Mutating a minibinder against a DUF4248 domain-containing protein

The target is a DUF4248 domain-containing protein from Bacteroidota.

Target sequence: MKCITEIFLIKFLLTMFEIRSYTRKELAMLYFPKCLPAAAYMNFRRWMLEQKSADELLTKIHRKKILSKSEVKEIVDILGEP

Starting binder sequence: SRAERNRQIAREMRRTILAGVESGKYPAAQTIRGLREMRAILRRQARVARDPRPYLEMVAAVSALIEEVKAIQRRQRARQ

Structure prediction before any mutation:
């Protein structure tokens, strides 16, 4: 179950969302705010894999913990804002 | 406004967390660890955000809340 502090963190980060650097964990939590952390990341990856245009991006961000502003922009261009 | 939404989040967070820690719904020690983790994330985001001020305001709110939870924890320990 999500910790109560994570619930408020996500509410704040969603209110303040902009195209900027996020960790992979942070971004997955924003897209899947009601999922447990592991499930959020799995769902994020599955959704990206379903996108025809995402193959190169997924290879580029493979093993990166911190995503750049440009990588976040590419994700948002594919998936929309969280 | 965004500033109003942020103030509302901070007020709700304080109210919810203090009530839960007082009642025993949220363990004080676990809550303090979660608030410290939240604060670390907010500080990192302040360094990369276009406007760091809302993040630093939330950091201050979280820091104040950590101290309030610690006070509850001390009272709970004194009763044992």
């Amino acid at each position: 179950m999500k910790c109560i502090t994570e619930i408020f963190l996500i509410k704040f980060l969603l209110t303040m969302f902009e195209i900027r650097s996020y960790t992979r964990k942070e971004l997955a939590m924003l897209y899947f705010p009601k999922c447990l952390p592991a499930a959020a990341y799995m769902n994020f990856r599955r959704w990206m894999l379903e996108q025809k245009s995402a193959d190169e991006l997924l290879t580029k961000i493979h093993r990166k913990k911190i995503l750049s502003k440009s990588e976040v922009k590419e994700i948002v261009d594919i998936l929309g804002e969280p | 406004s965004r500033a109003e939404r942020n103030r509302q989040i901070a007020r709700e967070m304080r109210r919810t967390i203090l009530a839960g820690v007082e009642s025993g719904k949220y363990p004080a020690a676990q809550t303090i660890r979660g608030l410290r983790e939240m604060r670390a994330i907010l500080r990192r985001q302040a360094r990369v955000a276009r406007d760091p001020r809302p993040y630093l305001e939330m950091v201050a709110a979280v820091s104040a809340l950590i101290e309030e939870v610690k006070a509850i924890q001390r009272r709970q320990r004194a009763r044992q």

Every structure and every effect on binding described here is computed rather than measured.

Do R2→Q and I9→Q together help the binder, hinder it, or neither? They are predicted to help, and this variant becomes the current lead. Both lie in the binder's first helix. Q2 touches target M16 as arginine did. Q9 keeps isoleucine's contacts with target K11 and F12, and its amide adds a hydrogen bond to the backbone of target F8. That bond may contribute, but the two mutations are not tested separately.

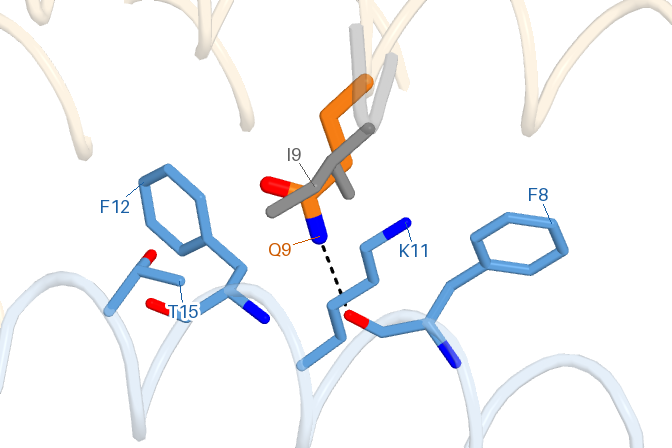
Binder I9→Q beside target F8, K11, F12 and T15, with the old side chain gray, the new one orange and target residues blue. In every panel, a dashed line is a polar contact in that particular model; the discussion ignores those that don't recur across predictions.

True or false: E12→I with Y26→W would boost the binder's affinity. False; predicted affinity stays about level, and neither mutation is kept. In the first helix, I12 still rests against target F8 but cannot form glutamate's salt bridge to target K11. In the following loop, W26 meets target I4 just as tyrosine did. The salt bridge appears dispensable, at least in this pairing.

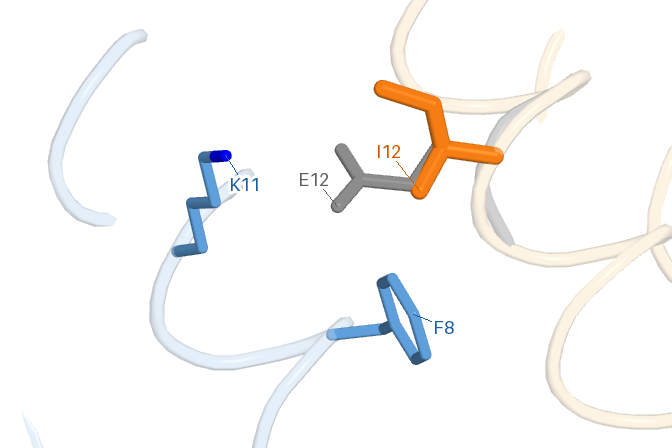
Binder E12→I with target F8 and K11.

Were the binder to carry Q45→F and M58→Q, how would it fare? Better, by prediction, and this variant takes over as the current lead. In the second helix, Q45 hydrogen bonds to target R20, E26 and the backbone of S21. With phenylalanine there, the binder shifts, and the ring settles against target L13, M29, L30 and P33, a nonpolar patch that plausibly suits it. Position 58, in the third helix, touches target F12 before and after. In the new pose, binder Q2 and Q9 also hydrogen bond to target T15.

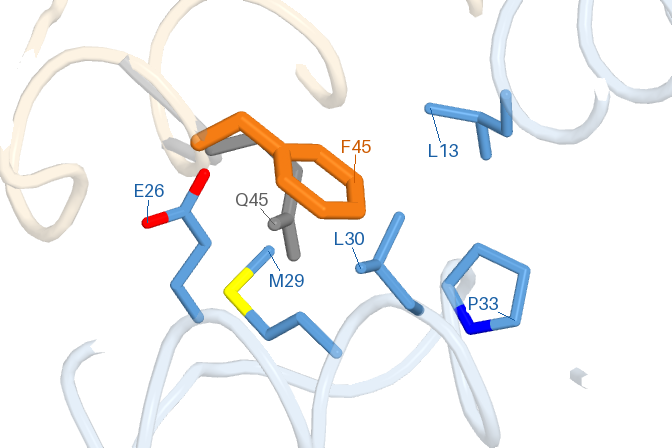
Binder Q45→F, with the old binder laid onto the new pose, among target L13, E26, M29, L30 and P33.

Is binding impaired by M38→E and A49→E? Yes, severely in the prediction, so both are dropped. The variant has no reliable placement on the target, leaving only the old contacts as clues. Binder M38, in the second helix, lies against target L9, and A49, in the loop after it, against target E26. The glutamates would put one charge on a greasy surface and another beside a like charge, and either could be costly.

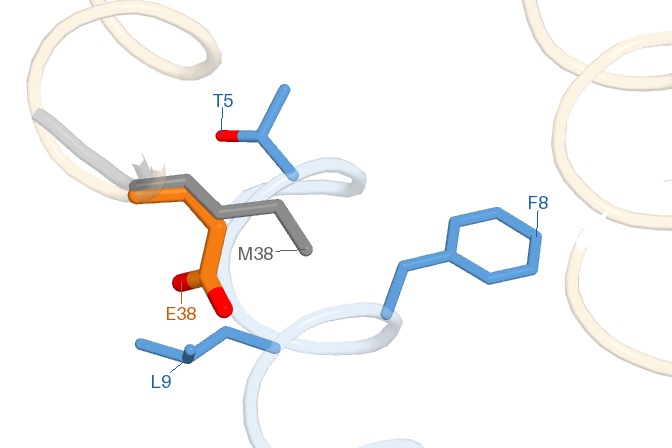
Binder M38→E near target T5, F8 and L9, with the variant laid onto the earlier design's pose.

Does I41→F with A49→V improve binding? No, predicted binding is much worse, and the current lead stays. Binder I41, in the second helix, touches target L9 and K34, whereas F41 reaches target F12, L13, M16, M29 and P33. V49 still meets target E26. The new ring overlaps the patch used by binder F45, and binder Q2 and Q9 lose their hydrogen bonds to target T15. The added bulk may unsettle the fit despite touching more residues.

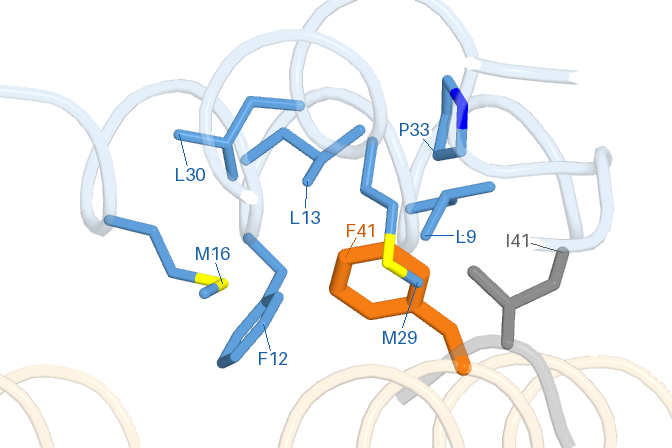
Binder I41→F among target L9, F12, L13, M16, M29, L30 and P33.

Would R5→S and T16→D leave the binder binding any differently? Yes, far more weakly according to the model, which finds no dependable pose; neither is kept. Both sit in the first helix, where R5 leans on target T15 and T16 on target I4 and F8. Serine may be too short to keep its contact, and aspartate would bring a charge against two hydrophobic side chains.

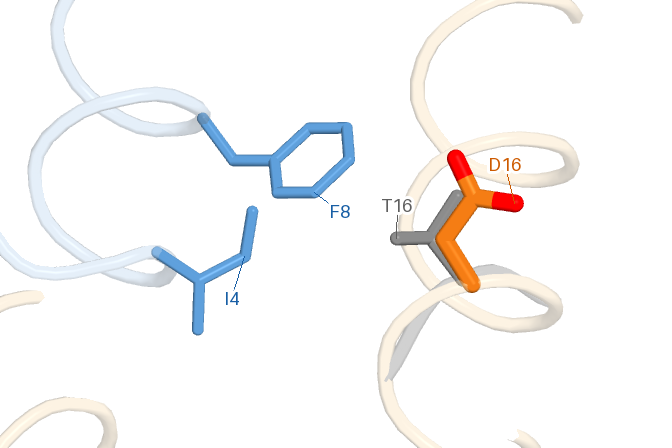
Binder T16→D near target I4 and F8, with the variant laid onto the earlier design's pose.

What is your verdict on M13→W with R44→I: help, hindrance or neither? Neither, by prediction, so the current lead stands. In the first helix, M13 touches only target F8, while the larger W13 also reaches target I4, I7 and K11. Neighboring binder T16, however, loses its hold on target I4 and F8. In the second helix, I44 keeps arginine's contacts with target M29 and P37 but gives up L36. Gains and losses may simply cancel.

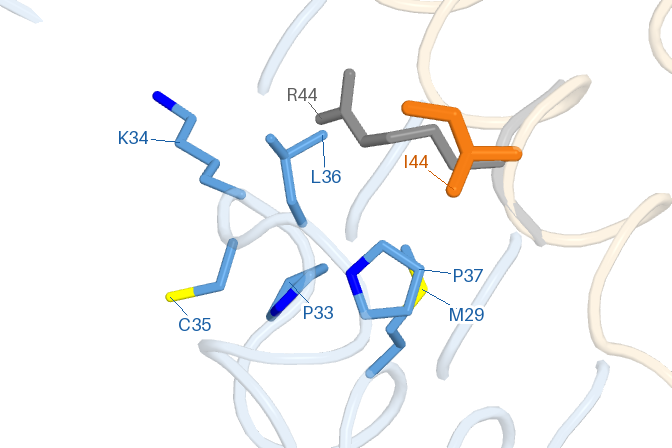
Binder R44→I with target M29, P33, K34, C35, L36 and P37.

True or false: I17→V and P54→Q would raise affinity. False; computed affinity barely moves, and both are set aside. Binder I17, in the first helix, touches target I4 and F8, and the shorter valine has no lasting contact. In the third helix, Q54 meets target M16 as proline did. Neither original side chain appears essential.

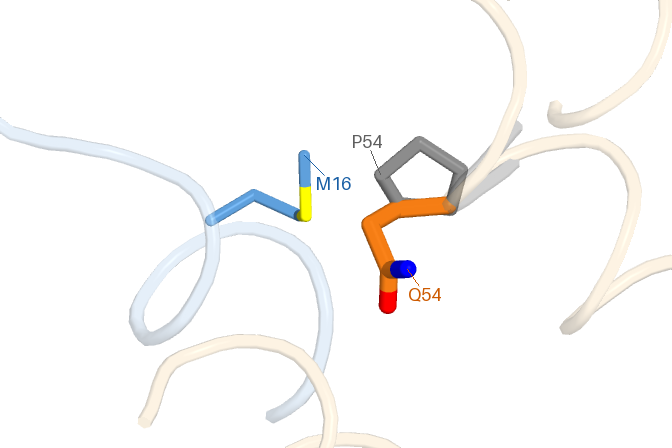
Binder P54→Q beside target M16.

With Y26→F and F45→I, how would the binder compare with the current lead? It is predicted to be on par, and the variant is not adopted. F26 still rests on target I4, so the tyrosine hydroxyl seems unnecessary. I45 keeps only target M29 from the patch that phenylalanine covered, while binder I41 picks up target P33. A branched hydrophobic residue can apparently serve at 45, perhaps helped by that neighbor.

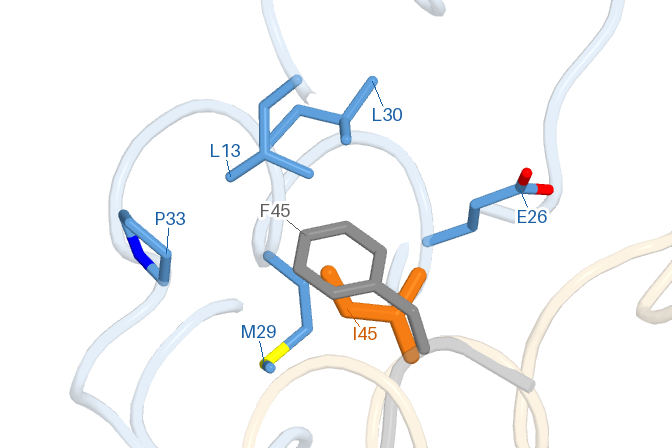
Binder F45→I among target L13, E26, M29, L30 and P33.

Do Y26→L and R47→L impair binding? No, predicted binding is preserved, though without a gain to carry forward. L26 maintains the contact with target I4, suggesting that a ring is optional there, although binder T16 and I17 lose touch with that residue. Binder R47, in the second helix, only grazes target P37, and leucine makes no consistent contact, so little seems at stake.

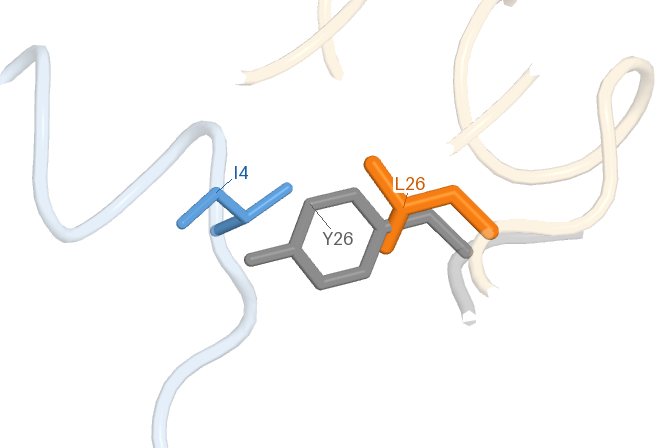
Binder Y26→L beside target I4.

Does restoring two starting residues, with Q9→I and Q58→M, improve binding? No, the modelled effect is roughly neutral, and the glutamines stay. I9 lies against target K11, F12 and T15 without glutamine's hydrogen bonds to them, and M58 touches target F12 as Q58 did. Those bonds therefore look optional. Since this variant differs from the start only at 2 and 45, it also points to F45 as the likelier source of the gain it shared with Q58.

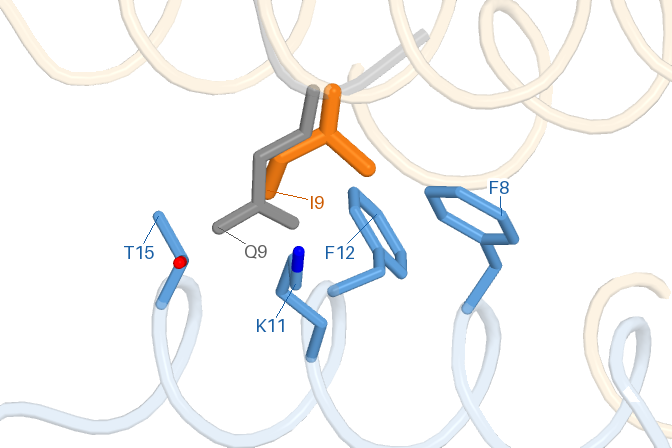
Binder Q9→I with target F8, K11, F12 and T15.

Would T16→I with P54→K change how the binder holds the target? Yes, the predicted hold is weaker, and the pair is discarded. I16 touches target I4 and F8 as threonine did, but K54 barely reaches target M16, which proline sat against. Binder R50 also loses a hydrogen bond to target S21 and contact with Y22. The lysine may disturb this end of the interface, though isoleucine cannot be cleared.

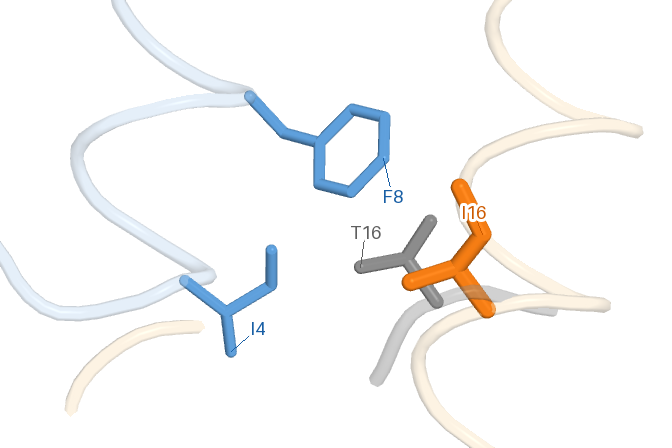
Binder T16→I with target I4 and F8.

Are Q9→Y and Y26→D a help, a hindrance, or neither? A serious hindrance in the prediction, with no trustworthy pose, so the current lead remains. Tyrosine may be too bulky for the spot beside target K11, F12 and T15 that accepts glutamine or isoleucine. Aspartate would offer target I4 a charge where every tolerated residue has offered a large nonpolar surface. Either could be responsible.

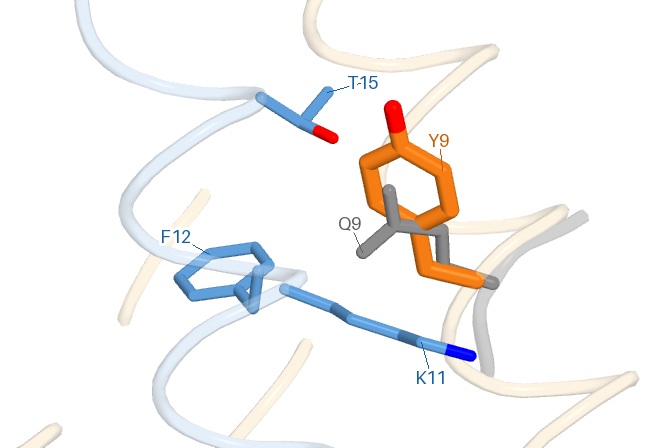
Binder Q9→Y near target K11, F12 and T15, with the variant laid onto the earlier design's pose.

True or false: R44→H with Y55→R would strengthen binding. False; predicted affinity falls sharply, and neither is kept. H44 retains arginine's contacts with target M29, L36 and P37. In the third helix, Y55 lies against target F12 and M16 and hydrogen bonds to target E26, whereas R55 keeps only M16. Binder N6 also loses target F12. Position 55 is the stronger suspect, since a flexible, charged chain poorly replaces a ring on a nonpolar surface.

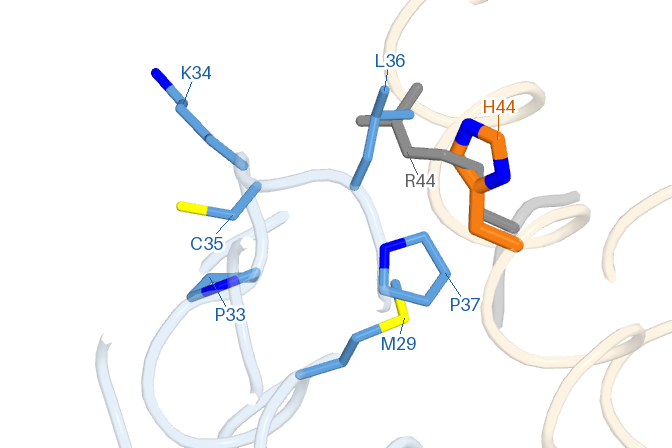
Binder R44→H with target M29, P33, K34, C35, L36 and P37.

How would a binder carrying F45→P and Y55→R fare? Much worse than the current lead, by prediction, and it is rejected. No convincing pose emerges. Proline lacks the backbone hydrogen that a helix needs, so it may bend the second helix as well as vacate the patch around target M29. Arginine again removes the ring facing target F12 and M16, so proline cannot take all the blame.

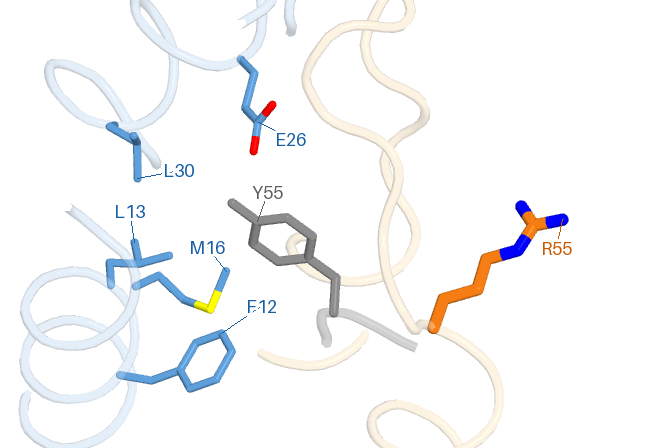
Binder Y55→R near target F12, L13, M16, E26 and L30, with the variant laid onto the earlier design's pose.

Is binding harmed by M13→Y and F45→Y? Yes, it is predicted to weaken, and both are dropped. Y13 keeps methionine's contact with target F8 and adds K11. Y45 still touches target L13, M29 and L30 and hydrogen bonds to the backbone of M29, but loses P33. Because position 13 accepted the larger tryptophan, the hydroxyl at 45 is the likelier problem, as its new bond may not repay placing a polar group in a greasy patch.

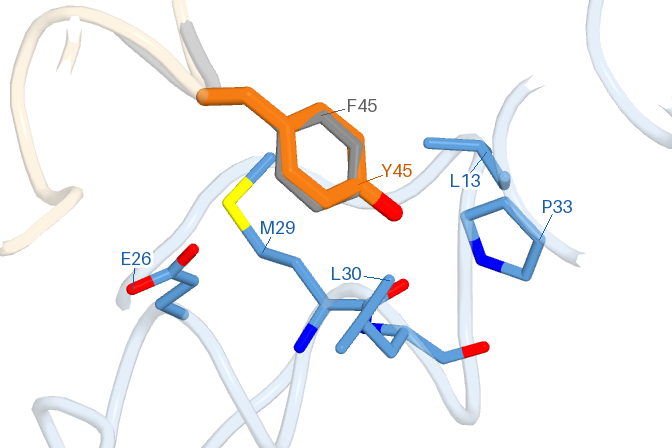
Binder F45→Y among target L13, E26, M29, L30 and P33.

Do F45→M and Y55→H improve binding? No, computed binding is far poorer, and the current lead holds. M45 keeps target M29 and L30 but loses L13 and P33. H55 retains target M16 and the hydrogen bond to E26, yet loses F12, as does binder N6. Isoleucine at 45 was tolerated with even less contact, so suspicion falls on 55, where the hydrogen bond alone does not seem to suffice.

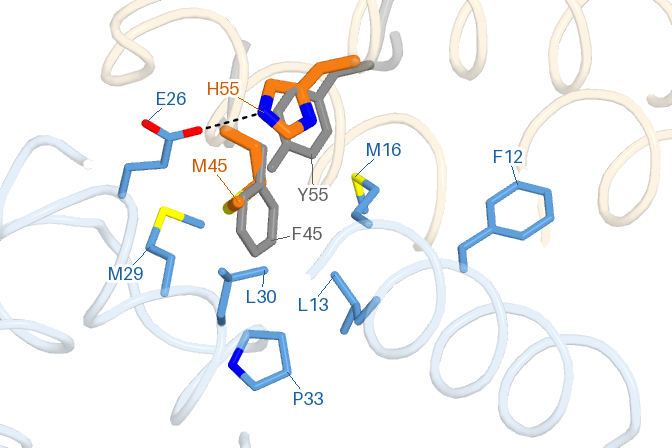
Binder F45→M and Y55→H among target F12, L13, M16, E26, M29, L30 and P33.

Would Y26→S with L42→R make any difference to binding? Yes, it is predicted to be much weaker, so neither is adopted. The small S26 hardly reaches target I4. In the second helix, L42 sits against target L9 and F12, while R42 keeps only F12 and brings a charge to that hydrophobic face. Binder M38 also loses target L9, and binder E37 ends up near the like-charged target E6. Lost packing at either mutated site could explain the drop.

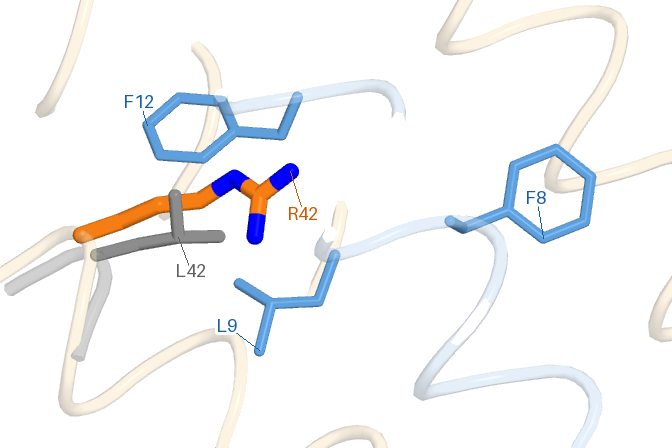
Binder L42→R with target F8, L9 and F12.

The best design overall carries R2→Q, I9→Q, Q45→F and M58→Q, and is predicted to bind far better than the starting binder, in a confidently modelled pose.

Final binder sequence: SQAERNRQQAREMRRTILAGVESGKYPAAQTIRGLREMRAILRRFARVARDPRPYLEQVAAVSALIEEVKAIQRRQRARQ

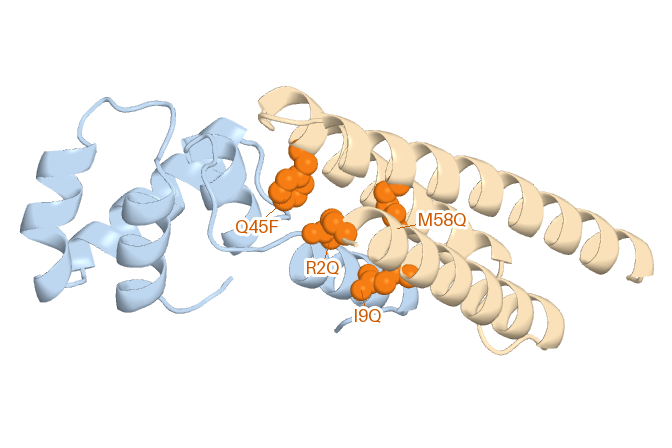
The whole final complex, with the target pale blue, the binder pale orange and side chains that differ from the start as orange spheres.

The predictions favor a binder that covers this target's nonpolar surface with well-fitting hydrophobic side chains, though paired mutations make each preference an inference. Binder position 45 favors phenylalanine against target L13, M29, L30 and P33, with isoleucine tolerated. Position 55 favors tyrosine, which spans target F12 and M16 while bonding to E26; every variant replacing it fares far worse in prediction. Binder M38, I41 and L42 are best retained over target L9, and position 26 suits an aromatic residue or leucine against target I4. Position 9 accepts glutamine or isoleucine, and there seems to be latitude at 12, 17, 44, 47 and 58.

The predictions argue against charges at binder positions 16, 26, 38, 42 and 55, an acid at 49 beside target E26, bulky rings at 9 and 41, and proline or tyrosine at 45. An extra contact or hydrogen bond appears to count for less than preserving the fit around it.